# Fitting a helical minibinder to a halobacterial nucleic acid-binding protein

How do you grip a surface where oily and charged side chains lie side by side? This site, on a nucleic acid-binding protein from Halobacteria, mixes leucines, isoleucines and prolines with glutamines, arginines and acidic residues. Burying nonpolar surface is generally favorable, while burying a polar group has a cost unless it finds a partner.

The target sequence, which may be one domain of the protein: MIVVDTSAFVSLAVGDVLDIVLEEYSVHTTQHVHDELAETATSDDGHGDAADAVLDSVAAITVHESPDPSIETSRIDAGEASCIELANNEEASFLITDDLRALPELQALTDAQVAISPIVLRALVTRDVLSAAVARDRLDQIAQSRDWLGAPIYRRAQELFE

The starting binder, 89 residues long: MTVDEFFESQDMQDLIADFKNDVAALGLSDDDEEFVLDGLDIFLETLRGVMRRQVEENGGVMSEEIKEFTYNRFRRMHSEIIFILRVLQ

All structures and effects described here are computed by a structure prediction model, not measured, and real binding may differ. The binder meets the target through its helices 3 and 4. Each variant makes one swap in the working design, the best so far, and is compared with it.

## Around the target's Gln107

The binder's Ile81, in helix 4, rests against the target's Gln107. Which better describes the Ile81Thr variant: a stronger predicted binder than the starting design, or a weaker one? A much stronger one. Thr81 forms a hydrogen bond with Gln107, and the binder's Ile84 gains a contact with the target's Leu103. Threonine keeps isoleucine's branched shape while offering a hydroxyl, which probably suits the glutamine's amide better. The swap joins the working design.

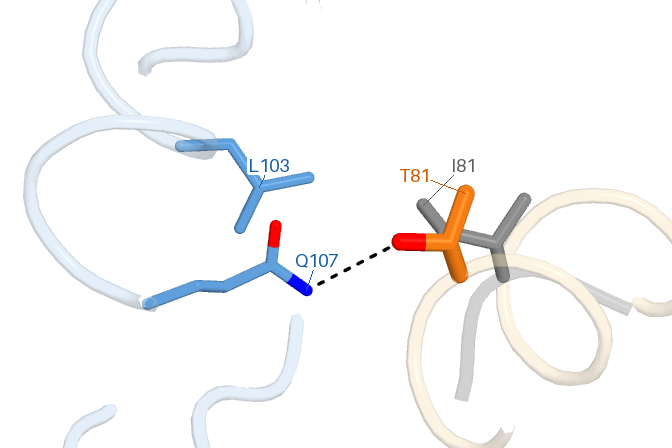
Ile81Thr beside the target's Leu103 and Gln107, with the old side chain in gray, the new one in orange and target residues in blue. Here and below, any dashes link polar atoms that lie close in one sampled model; only those that persist from model to model count as bonds in the text.

In helix 3, the binder's Phe43 lies across the target's Pro104, Gln107 and Ala108. Should we expect Phe43Gln to leave predicted binding intact, or change it? Change it, and greatly for the worse. The model cannot place the binder with confidence, so there are no new contacts to trust. A flexible amide is probably a poor substitute for a flat ring on this surface.

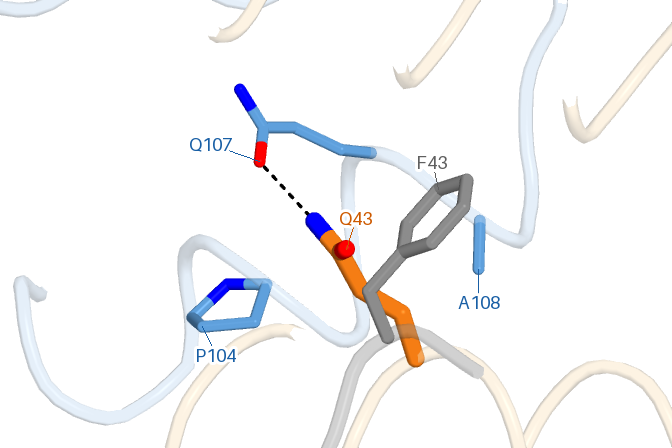
Phe43Gln with the target's Pro104, Gln107 and Ala108.

## The far end of the binder's helix 4

The binder's Phe83 leans on the target's Ile119 and Arg122. Is predicted binding preserved, improved or reduced following Phe83Asp? Improved. Asp83 gives up the packing and forms a salt bridge with Arg122, so pairing with that charge appears to be worth more than covering the nearby carbon atoms. The working design now carries Ile81Thr/Phe83Asp.

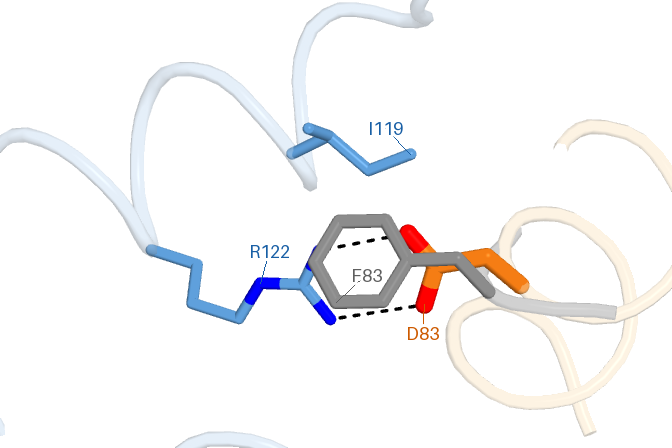
Phe83Asp with the target's Ile119 and Arg122.

In this design, the binder's Leu88 nestles among the target's Ile116, Trp148 and Ile153. If the binder carried Leu88Phe, would its predicted binding get stronger? No, it would weaken. Of those partners, Phe88 retains only Ile116. In helix 3, the binder's Asp32 also loses the target's Ile153, and its Phe35 loses Arg101. The rigid ring likely fits this hydrophobic cluster less well than leucine does.

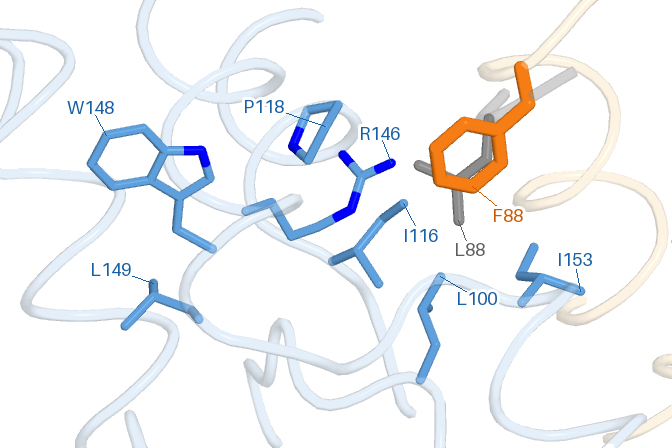
Leu88Phe among target residues including Ile116, Trp148 and Ile153.

The binder's Leu85 only grazes the target's Leu149. Does Leu85Tyr reduce the predicted affinity? No, it leaves it about as it is. Tyr85 brushes the target's Leu100 just as lightly, suggesting that neither side chain contributes much. Leucine stays.

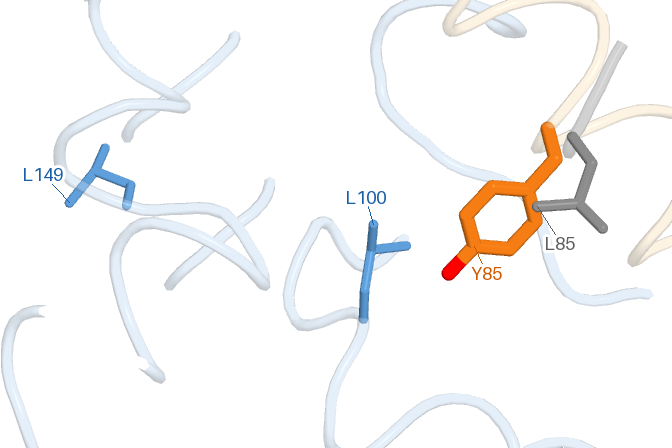
Leu85Tyr near the target's Leu100 and Leu149.

## Beside the target's Ala108

Return to the binder's Phe43, on the target's Pro104, Gln107 and Ala108. Does the Phe43Lys variant show enhanced predicted affinity over the working design? No, sharply diminished. Again, no reliable arrangement of the two proteins emerges. Lysine has a long carbon chain, but it lacks the ring's broad face and brings a charge that may be costly to bury here.

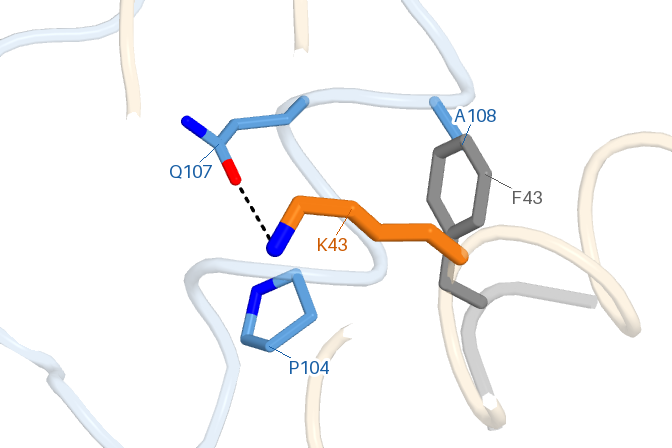
Phe43Lys with the target's Pro104, Gln107 and Ala108.

The binder's Arg73, in helix 4, touches the target's Ala108, hydrogen-bonds to its backbone and forms a salt bridge with Asp111. Is Arg73Gln expected to be a stronger binder or a weaker one? A far weaker one. Gln73 hydrogen-bonds to the backbone of both Ala108 and Thr110, but the salt bridge and the packing are gone. Neutral hydrogen bonds apparently cannot replace what arginine's charge and reach provide.

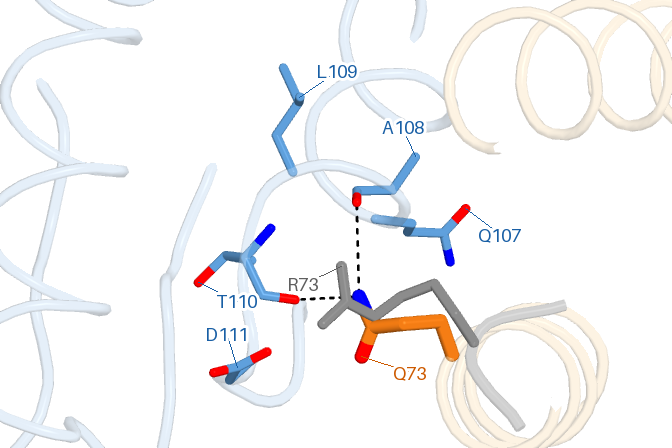
Arg73Gln beside the target's stretch from Gln107 to Asp111.

## The target's Ile116 and the surrounding surface

Consider again the binder's Leu88, which contacts the target's Ile116, Trp148 and Ile153. Should we expect Leu88Lys to leave modelled binding intact, or change it? Change it, much for the worse. Lys88 finds no lasting partner, and the binder shifts. Its Asp32 and Phe35 move onto the target's Pro152, leaving Ile153, Leu100 and Arg101. The nonpolar cluster probably cannot accommodate a charged group.

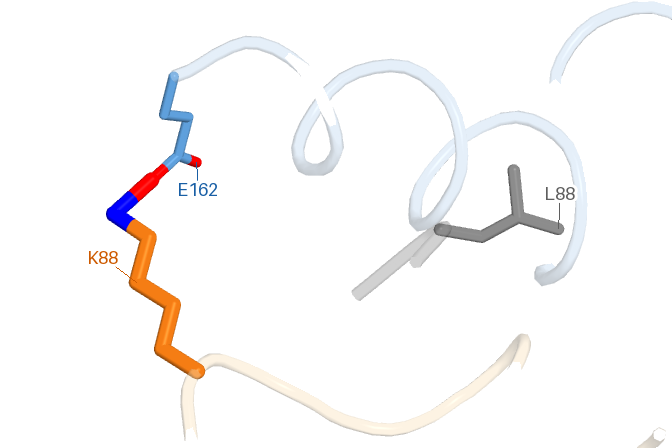
Leu88Lys, shown with the target's Glu162.

Serine offers a small, uncharged alternative to the same leucine. Is predicted binding preserved, improved or reduced following Leu88Ser? Greatly reduced. Ser88 reaches the target's Ile153 but neither Ile116 nor Trp148, and the binder's Asp32 and Phe35 lose Ile153 and Arg101, respectively. Taken with phenylalanine and lysine, this suggests that the position needs both leucine's nonpolar bulk and its shape.

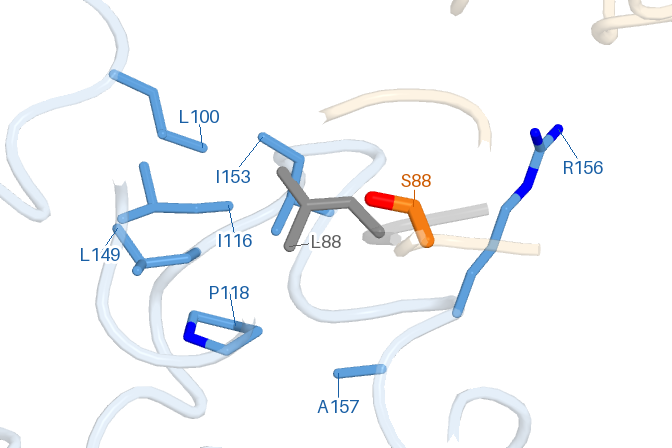
Leu88Ser among target residues including Ile116, Leu149 and Ile153.

One helical turn earlier, the binder's Ile84 sits against the target's Leu103 and Ile116. If the binder carried Ile84Lys, would its computed binding get stronger? No, it would weaken considerably. Lys84 only skims Gln107 and Val114, and the binder settles in a different position. New salt bridges link its Asp32 to the target's Arg155 and its Arg76 to Asp111, but they seem not to repay the lost hydrophobic packing.

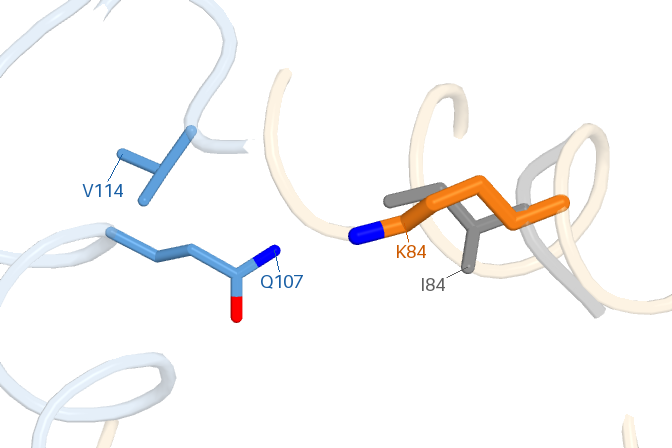
Ile84Lys with the target's Gln107 and Val114.

Over in helix 3, the binder's Phe35 contacts the target's Leu100, Arg101 and Leu149 in the working design. Does Phe35Trp reduce the predicted affinity? Yes, it does. Trp35 holds on to Leu100 alone. A larger ring helps only if there is room to lay it against the target, and this one probably cannot take up the same orientation.

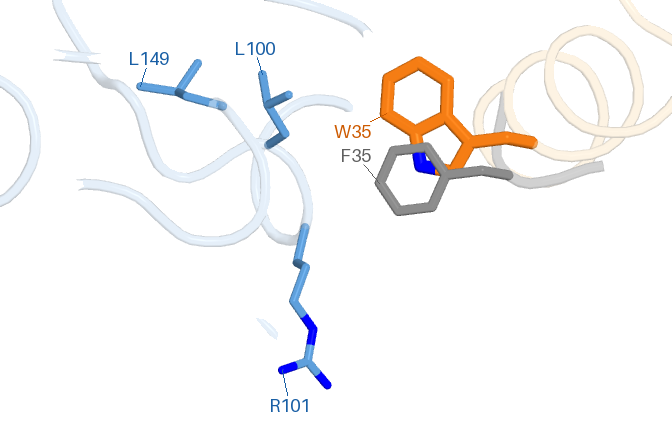
Phe35Trp with the target's Leu100, Arg101 and Leu149.

The binder's Asp83 pairs with the target's Arg122. Does the Asp83Leu variant show enhanced predicted affinity over the working design? No, diminished. Leu83 makes contact with the target's Ile119, as the original phenylalanine did, but it cannot form the salt bridge. Both hydrophobic residues fare worse than aspartate, which supports the inference that charge pairing is what counts here.

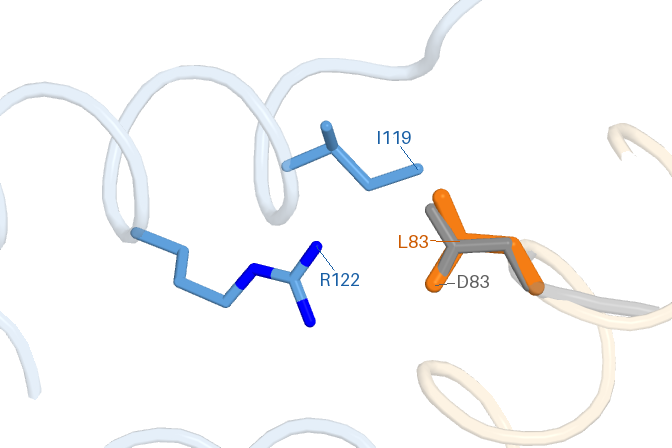
Asp83Leu with the target's Ile119 and Arg122.

## Along the binder's two contact helices

The binder's Leu47, in helix 3, makes only a glancing contact with the target's Ala108. Which better describes Leu47Gln: a stronger predicted binder or a weaker one? A much weaker one, for which the model finds no convincing placement on the target. So light a contact does not explain the loss. Leucine may help hold the binder's own helices together, or shelter the neighboring Phe43.

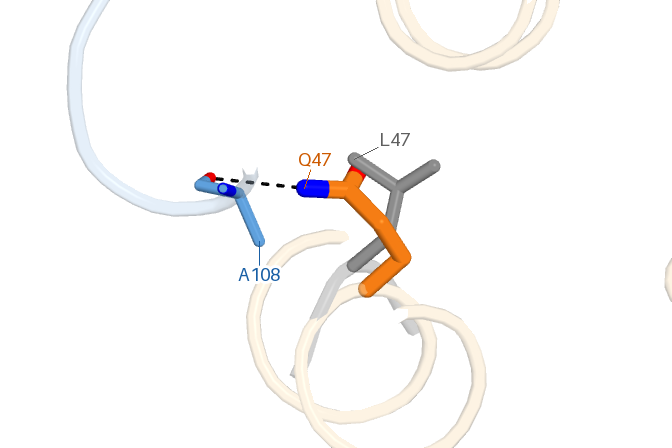
Leu47Gln near the target's Ala108.

Back in helix 4, the binder's Ile84 spans the target's Leu103 and Ile116. Should we expect Ile84Val to leave predicted binding intact, or change it? Change it, and substantially for the worse. Val84 loses both partners and only brushes Ile153. The binder shifts, and its Phe35 leaves the target's Leu100 and Arg101 for Pro152. Valine is just one carbon smaller, so along with lysine it suggests that this position needs both hydrophobicity and sufficient reach.

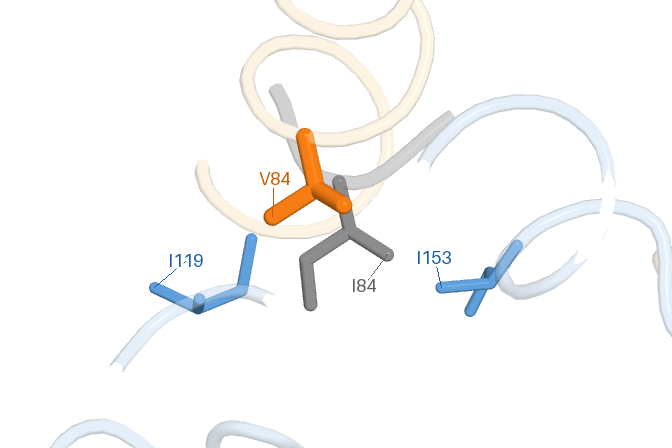
Ile84Val with the target's Ile119 and Ile153.

Take the binder's Leu47 again, at the fringe of the target's Ala108. Is predicted binding preserved, improved or reduced following Leu47Ile? Preserved. Ile47 sits more fully against Ala108, with no clear benefit, so leucine stays. Given the glutamine result, nonpolar character seems to matter more here than exact branching.

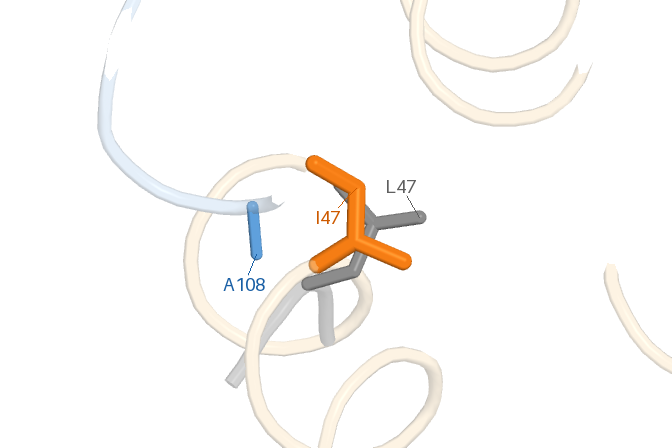
Leu47Ile near the target's Ala108.

The binder's Phe43 covers the target's Pro104, Gln107 and Ala108. If the binder carried Phe43Tyr, would its modelled binding get stronger? No, it would weaken, though less than with glutamine or lysine. Tyr43 touches the same residues, so the contacts do not account for the drop. The ring probably preserves the packing, while the added hydroxyl may be crowded or lack a partner.

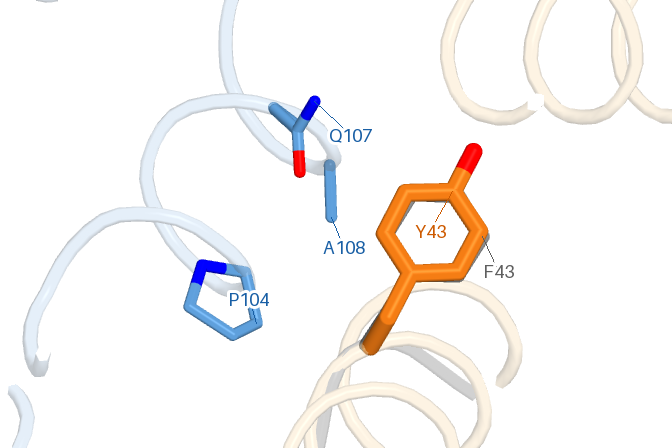
Phe43Tyr with the target's Pro104, Gln107 and Ala108.

The binder's Met77, in helix 4, lies against the target's Gln107. Does Met77Tyr reduce the predicted affinity? Yes, it reduces it. Tyr77 still touches Gln107, leaving the cause unclear. Perhaps flexible methionine adapts to this busy part of the interface better than a rigid ring can.

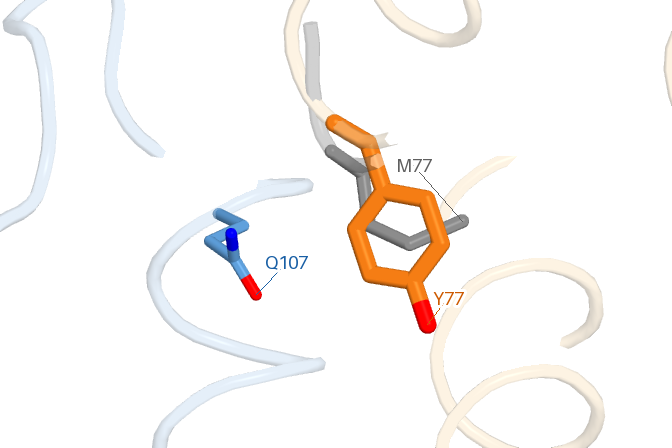
Met77Tyr beside the target's Gln107.

Phe43Gln was first tried before the binder gained Asp83, and the phenylalanine still rests on the target's Pro104, Gln107 and Ala108. Does the same swap now show enhanced predicted affinity over the working design? No, greatly diminished. This time the model does place the binder, with Gln43 touching Pro104 and hydrogen-bonding to Gln107. The binder's Arg76 gains a salt bridge with the target's Asp111, but its Ile84 loses Ile116. A hydrogen bond to Gln107 accompanied a gain at position 81, yet here it seems a poor trade for the ring.

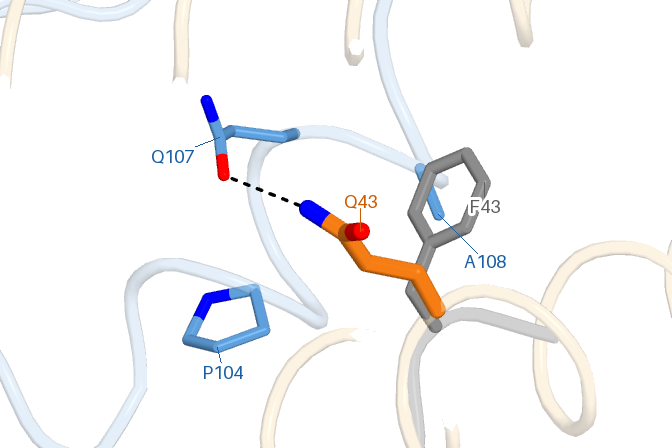
Phe43Gln in the Ile81Thr/Phe83Asp design, with the target's Pro104, Gln107 and Ala108.

## The whole interface

The best design overall is Ile81Thr/Phe83Asp. It is predicted to bind far better than the starting design, and its interface is modelled with confidence.

Its sequence: MTVDEFFESQDMQDLIADFKNDVAALGLSDDDEEFVLDGLDIFLETLRGVMRRQVEENGGVMSEEIKEFTYNRFRRMHSETIDILRVLQ

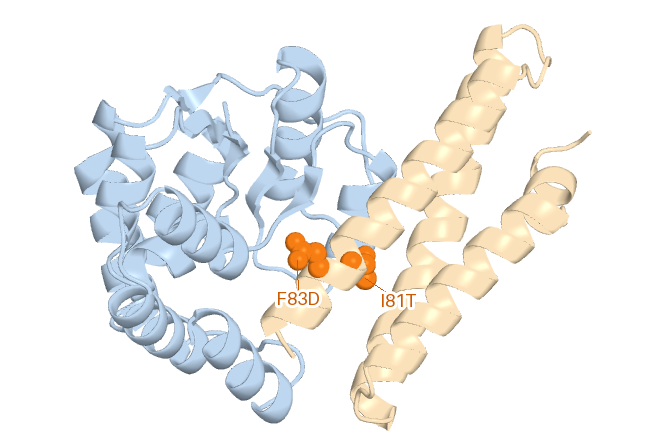
The whole final complex, with the target in pale blue, the binder in pale orange, and the changed side chains Thr81 and Asp83 as orange spheres.

What, then, does this target want? The predictions favor closely fitted hydrophobic side chains at the main packing sites. These are the binder's Phe43 on the target's Pro104, Gln107 and Ala108; Ile84 on Leu103 and Ile116; and Leu88 among Ile116, Trp148 and Ile153. They also favor keeping the binder's Phe35 and Met77, and either leucine or isoleucine at position 47. Position 85 accepts leucine or tyrosine.

Around that packing, the predictions favor polar residues with specific partners: the binder's Thr81 hydrogen-bonding to the target's Gln107, Asp83 pairing with Arg122, and Arg73 pairing with Asp111.

They argue against polar or charged replacements at binder positions 43, 47, 84 and 88, against shortening 84 or 88, and against removing the charge at 73 or 83. Larger aromatic side chains at 35, 43, 77 and 88 are disfavored too. On this surface, the modelled gains come from giving the target's polar groups a partner while keeping the close hydrophobic fit at the main packing sites.